The target is a THD domain-containing protein from Branchiostoma floridae: MRHKRGHLIIPTDGLYFIYSQLYYRFLNPKQTQSKTYQLIHYTFKQNSYPKPLQIMKSARNTCWSKNVEFGLYTSYQGGVFRLQRGDKIWVAVSNMSMVCLEETSSYFGAFMI

The starting binder is a nanobody: QVQLVESGGGLVQAGDSLRLSCAASGLTFSSLLMGWFRQAPGREREFVASIFPNGQPVYGTDSVKGRFAISRDNAKNTMYLQMNSLKPEDTAVYYCAAPKAGGVRLHKVYWGQGTQVTVSS

A model of the two together, with the target as the first chain:
């Protein structure tokens, strides 16, 4: 499952630095068993073609011991991409319910170099 | 109000090292991605390196990999760029930048005034 956090529309052709940070918090409601969570962090680009292109992906399986009440993880992405006016850029995640939406914890942006 | 102030540039000879500093104020430095960019005369600005709050770096072209190292000191609100084995091609004005954290942002970036690095042969 992928979840989108809004999108940017590129106003001018150019070279862009695209960045995002996602802060995950998940609860371990039972402390008697280890628990595994899959965390996938995507960045997509879509131009006039109908199919989006995955331009960055980070994946992590996180296993927490049975004595840990909750887990924290931050995923970072950054890169330089040539973009055209009208390109749509967005970030997607495998499980949005675990993402903290505080502006200092999770963010996404781009700027022309 | 946000200020980014670069320092540490100068005139050096090929093979020398320099350490650039970017002092930040008016923002929550420890939660921000920070970056270095450079612009040589008559050329487009190019990405040198960036560093996330946890210290994870992203480097630009292969020509800077292995010679430059980005770091940060969150206690001093300062980012650094260690530049080793400098070449005349590294001659440029070096800028630090900090994008605004939070939400979804386009073109919301703060730039420093720049510091000149000149490498003579």

The site lies mostly on the target's strands. The binder's CDR3 loop forms backbone hydrogen bonds with target F108 and A110, CDR2 gathers around target Y76, and framework residues cover target F17, V80, F111 and I113. Numbering runs sequentially along each chain, without an antibody scheme.

All structures and outcomes here are computed predictions, and none has been checked by experiment. Each candidate is made from the template, the best design so far, and compared with it.

Problem: What do L32I in CDR1 and A101I in CDR3 do together?

Solution: Predicted binding is about unchanged, and the template stays. Position 32 has no lasting contact with either side chain. I101 reaches target Y19 and Y107, which alanine does not, but the added hydrophobic contact brings no net gain.

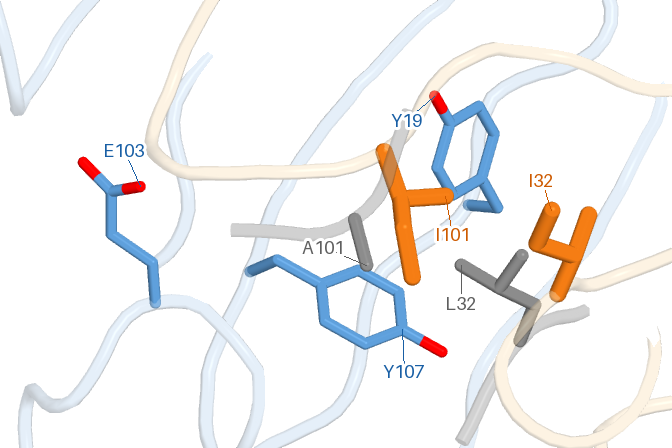
A101I and L32I with target Y19, E103 and Y107; old side chains are gray, new ones orange and target residues blue. Here and below, any dashes link polar atoms that lie close in one sampled model; a bond that most other predictions lack is treated as absent in the text.

Problem: How does S31N in CDR1 fare?

Solution: Predicted affinity holds level, so the mutation is dropped. Neither serine nor asparagine engages the target steadily. Binder H107 loses contact with target Y16 at no evident cost.

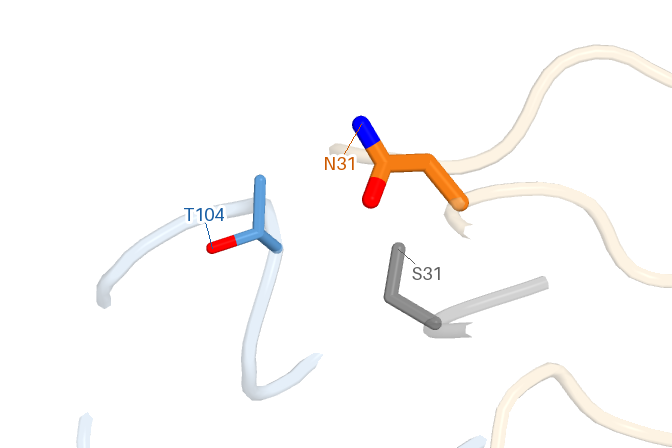
S31N with target T104.

Problem: What follows from R105K in CDR3?

Solution: The candidate is predicted to bind about equally well, and R105 stays. Both residues hydrogen-bond to target F108 and A110 through the backbone, which probably explains why one positive side chain can replace another.

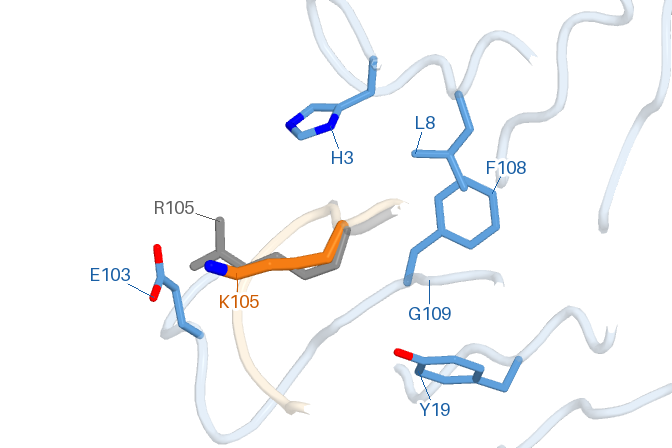
R105K with target L8, Y19, F108 and G109.

Problem: What about L33T in CDR1 with G103F in CDR3?

Solution: Predicted binding is greatly reduced, and both are rejected. In the template, L33 rests against target Y19 and the backbone of G103 bonds to target F108. The candidate cannot be placed reliably. Threonine may weaken the packing, or phenylalanine may crowd the loop, but the effects cannot be separated.

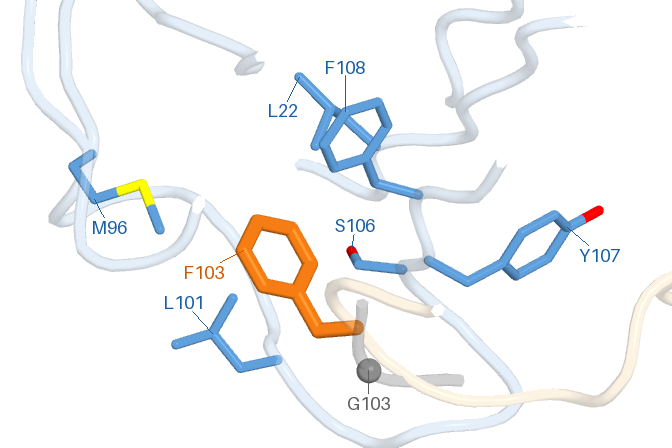
G103F with target L22, S106, Y107 and F108.

Problem: What does Q56G in CDR2 do?

Solution: Predicted affinity rises, and this becomes the template. Glutamine lies against target Y76, while glycine only grazes it. Elsewhere, binder H107 gains a hydrogen bond to target Y19 and leaves target P11 and Y16, and binder R45 leaves target I113. Glycine's small size or flexibility may let the binder settle differently.

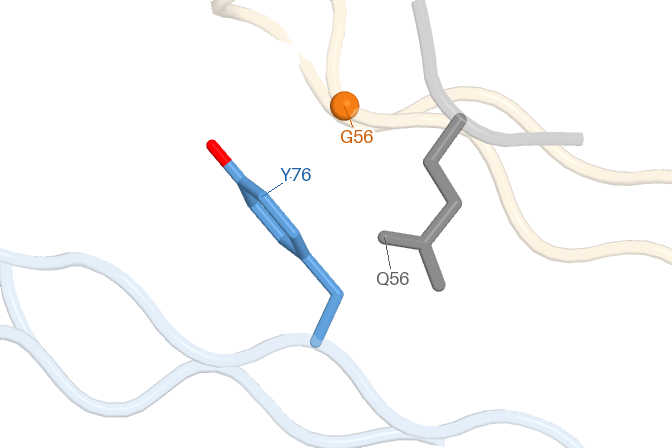
Q56G with target Y76.

Problem: How do G56A and R105K fare together?

Solution: This is a much poorer predicted binder and is discarded. K105 keeps the backbone bonds, but A56 has no stable contact and the binder shifts. Its F52 leaves target S20, Q21 and Y107 for target Q77. Since R105K alone is neutral in the starting design, alanine is the likelier cause.

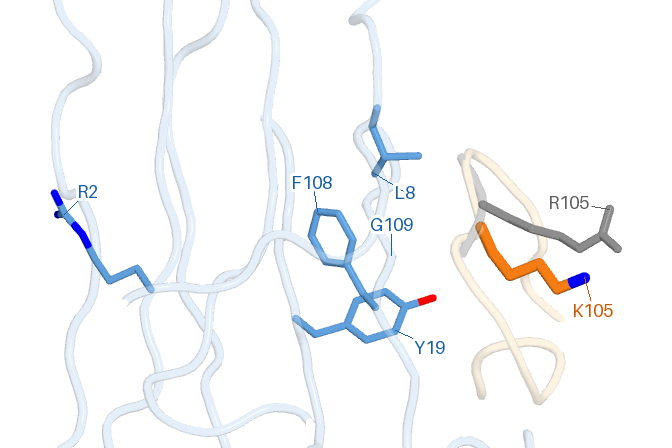
R105K with target R2, L8, Y19 and F108.

Problem: What happens with V109N in CDR3?

Solution: Predicted affinity falls sharply, so V109 stays. Valine sits against the ring of target F111, and with asparagine no dependable binding arrangement emerges. A polar amide is probably ill suited to this hydrophobic spot.

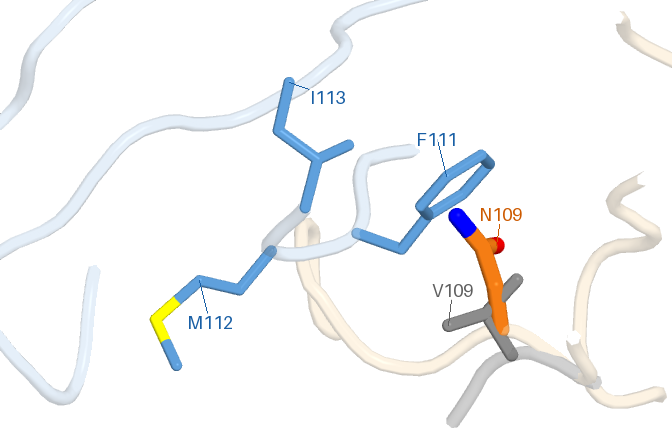
V109N overlaid on the template's pose, with target F111, M112 and I113.

Problem: What comes of V104L and H107N, both in CDR3?

Solution: The pair is expected to help, and both enter the template. L104 keeps valine's contact with target F108 but loses target L8. Like histidine, N107 hydrogen-bonds to target Y19 and the backbone of target A110. Binder P53 now meets target Y107. These small differences do not clearly explain the gain or show which mutation supplies it.

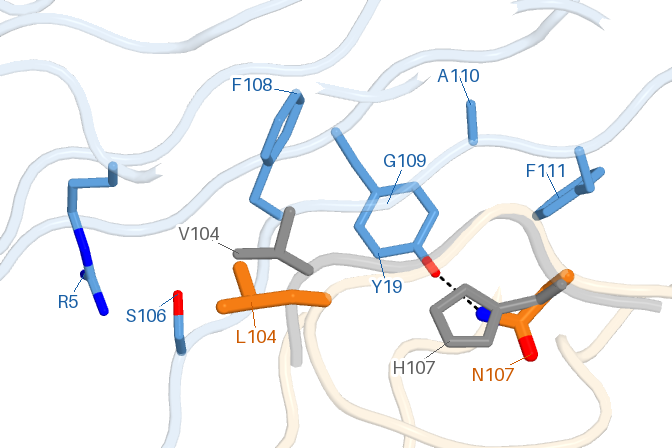
V104L and H107N with target Y19, F108, A110 and F111.

Problem: How does V109P fare?

Solution: The candidate is predicted to bind worse and is set aside. Proline loses valine's contact with target F111, and the binder adopts a different pose. Proline is nonpolar, but its ring restricts the backbone, so shape may matter here as well as hydrophobicity.

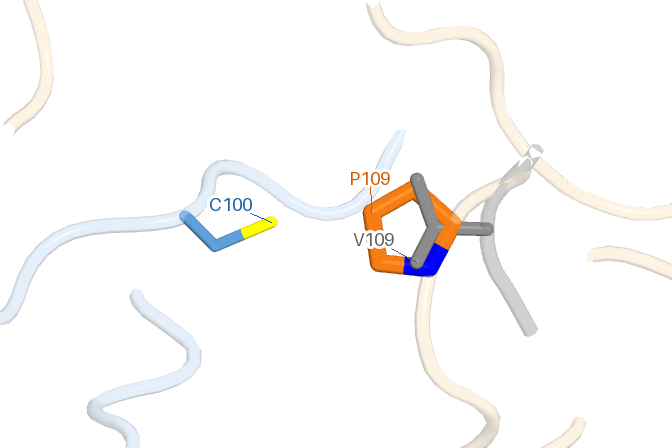
V109P with target C100, the template overlaid on the candidate's pose.

Problem: What is the effect of F52G in CDR2?

Solution: Predicted binding is reduced, and F52 stays. Its ring nestles among target Y19, S20, Q21, Y76 and Y107, whereas glycine just brushes Y76. Binder N54 also loses its hydrogen bond and packing with target Y76. New CDR3 hydrogen bonds to target F108 and M112 apparently cannot compensate.

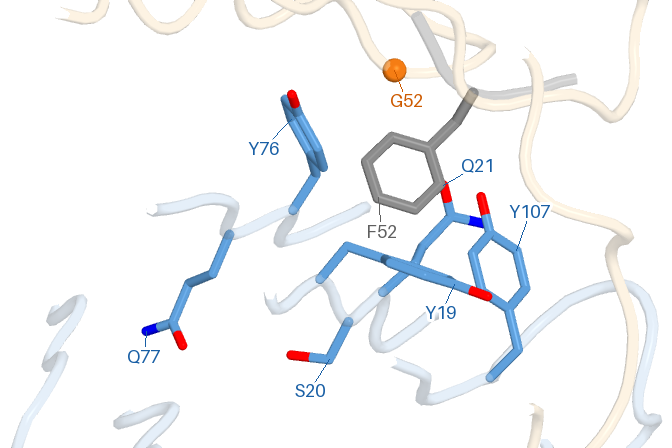
F52G with target Y19, Q21, Y76 and Y107.

Problem: What does F52L do at the same position?

Solution: It is expected to hurt badly and is rejected. The model finds no trustworthy placement for the binder. Branched leucine may be unable to mimic a flat ring among the target's tyrosines, though the contacts do not explain why it fares worse than glycine.

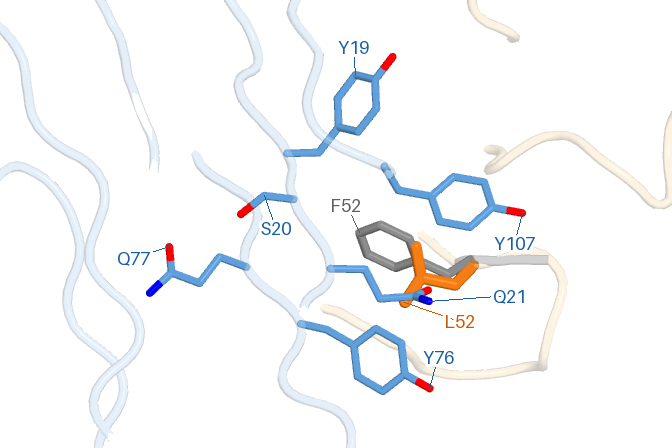
F52L overlaid on the template's pose, with target Y19, Q21, Y76 and Y107.

Problem: What about N54W in CDR2 with L106F in CDR3?

Solution: Predicted affinity falls steeply, and neither is kept. In the template, N54 hydrogen-bonds to target Y76, and L106 lies against target P11, Y16 and A110. The candidate's pose is uncertain. Either larger side chain could crowd its neighbours.

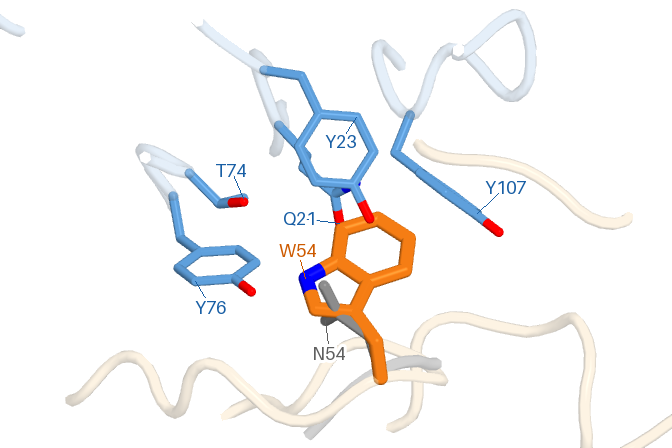
N54W overlaid on the template's pose, with target Q21, Y23, T74 and Y76.

Problem: What do G56R and L104V do together?

Solution: They give a poorer predicted binder, leaving the template as it is. R56 leans on target Y76 more than glycine does, and V104 regains target L8. However, binder F52, P53 and V58 lose target Y19, Y107 and Y76, respectively. Arginine may displace CDR2, although the return to valine could also contribute.

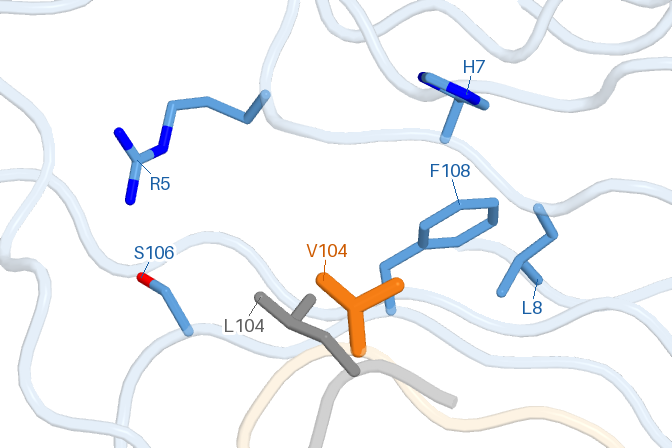
L104V with target R5, H7, L8 and F108.

Problem: How do N54E and G56I, both in CDR2, fare?

Solution: The candidate is predicted to bind far worse and is dropped. E54 loses asparagine's hydrogen bond and only skims target Q21 and Y76. I56 presses on target Y76, while binder F52, P53 and V58 lose the same contacts as in the previous candidate. Bulk at 56, glutamate's length and charge, or both may be responsible.

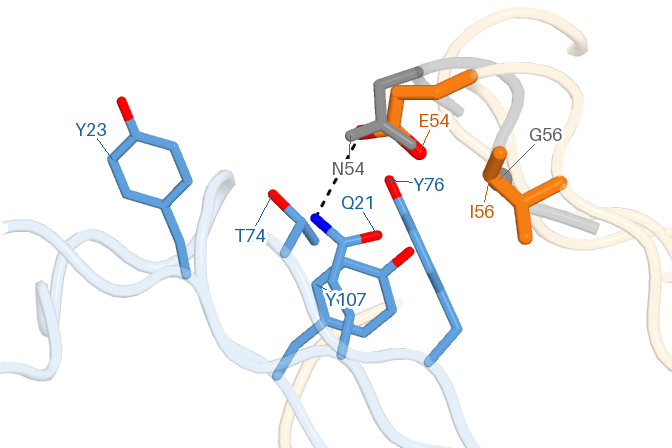
N54E and G56I with target Q21, Y23, Y76 and Y107.

Problem: What follows from S50T and F52N in CDR2?

Solution: Predicted binding is strongly reduced, so the template stands. Serine hardly reaches target F17, while T50 settles against it and hydrogen-bonds to target Y76. Of phenylalanine's partners, however, N52 retains only target Y76, and binder N54 loses its hydrogen bond. Losing the ring probably outweighs anything threonine adds.

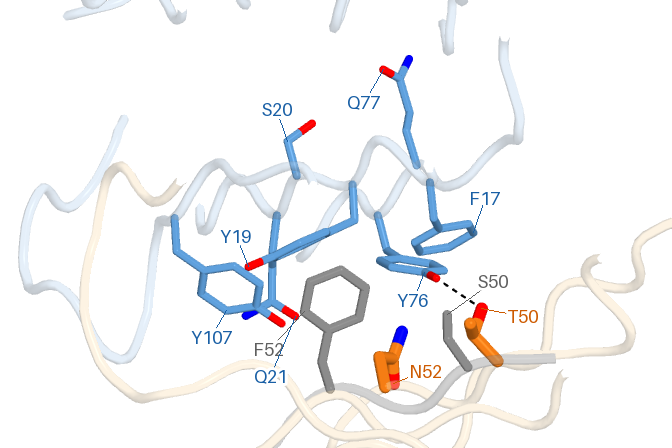
F52N and S50T with target F17, Y19, Y76 and Y107.

Problem: What happens with S31F and F52M?

Solution: The pair is expected to hurt severely and is not kept. S31 has no regular contact to lose, whereas F52 has broad ones, and the candidate has no reliable pose. The other mutations at 52 point toward the missing ring, but a cost from F31 cannot be excluded.

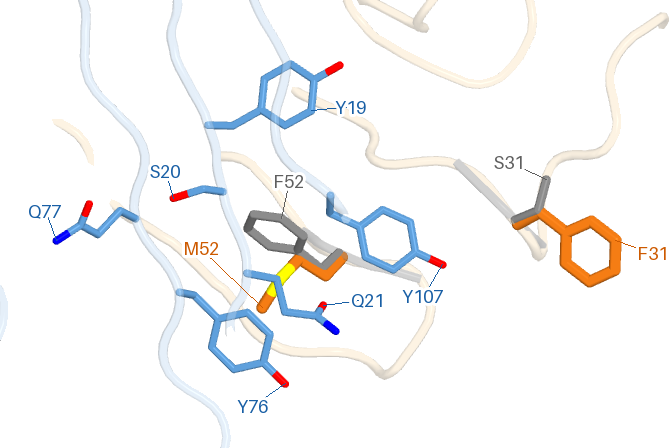
F52M and S31F overlaid on the template's pose, with target Y19, Y76 and Y107.

Problem: What comes of N54D in CDR2 with P99V in CDR3?

Solution: Predicted binding is improved, and both join the template. Aspartate, similar in size to asparagine, preserves the hydrogen bond and packing with target Y76. V99 keeps proline's contact with target F111 and adds target Y19. Binder A101 meets target Y107 as binder P53 leaves it, and binder G103 gains backbone bonds to target E103 and F108. Binder L33 and L106 lose target F17 and A110, respectively. Removing proline may let CDR3 fit more closely, but neither mutation is tested alone.

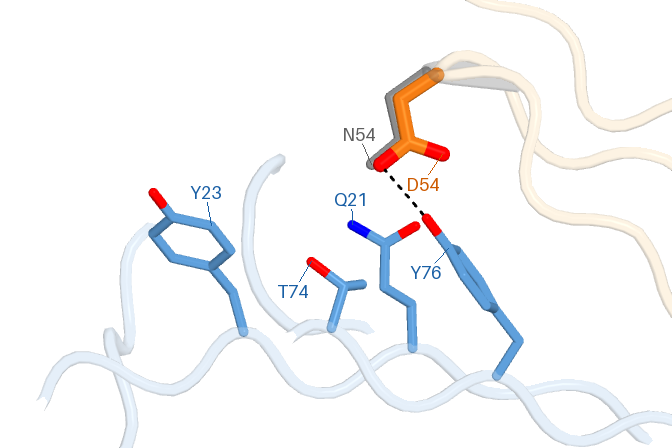
N54D with target Q21, Y23, T74 and Y76.

The best design carries N54D, Q56G, P99V, V104L and H107N. Its interface is confidently modelled, and it is predicted to bind far better than the start: QVQLVESGGGLVQAGDSLRLSCAASGLTFSSLLMGWFRQAPGREREFVASIFPDGGPVYGTDSVKGRFAISRDNAKNTMYLQMNSLKPEDTAVYYCAAVKAGGLRLNKVYWGQGTQVTVSS

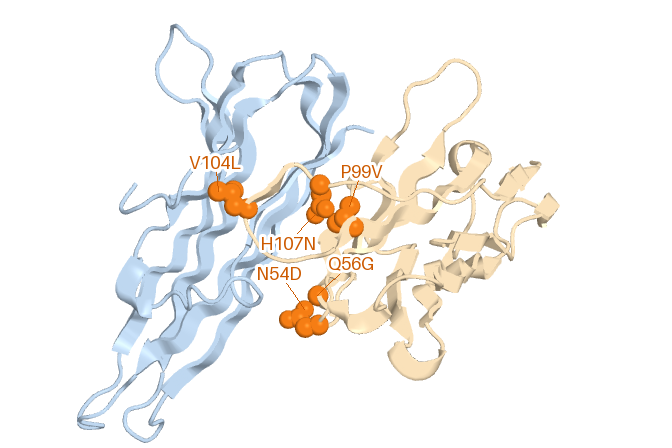
The final complex, with the target pale blue, the binder pale orange and side chains that differ from the start as orange spheres.

The predictions favor a binder whose CDR3 backbone, at positions 103, 105 and 107, pairs with target E103, F108 and A110. Nonpolar side chains surround that pairing: L104 against target F108, L106 against target P11, and V99 and V109 against target F111. Binder N107 supplies a hydrogen bond to target Y19, which binder L33 also touches. The framework aromatics F37, F47 and W111 cover the target's hydrophobic F17, V80, F111 and I113, and binder E44 forms a salt bridge with target R82.

In CDR2, the predictions favor phenylalanine at 52, a short hydrogen-bonding side chain at 54 facing target Y76, and glycine at 56. They argue against removing the ring at 52 or placing asparagine or proline at 109. Bulky aromatics at 54, 103 and 106 are also suspect, though they appear only in paired mutations. An added contact does not by itself raise predicted affinity, especially when the packing around binder F52 is disturbed.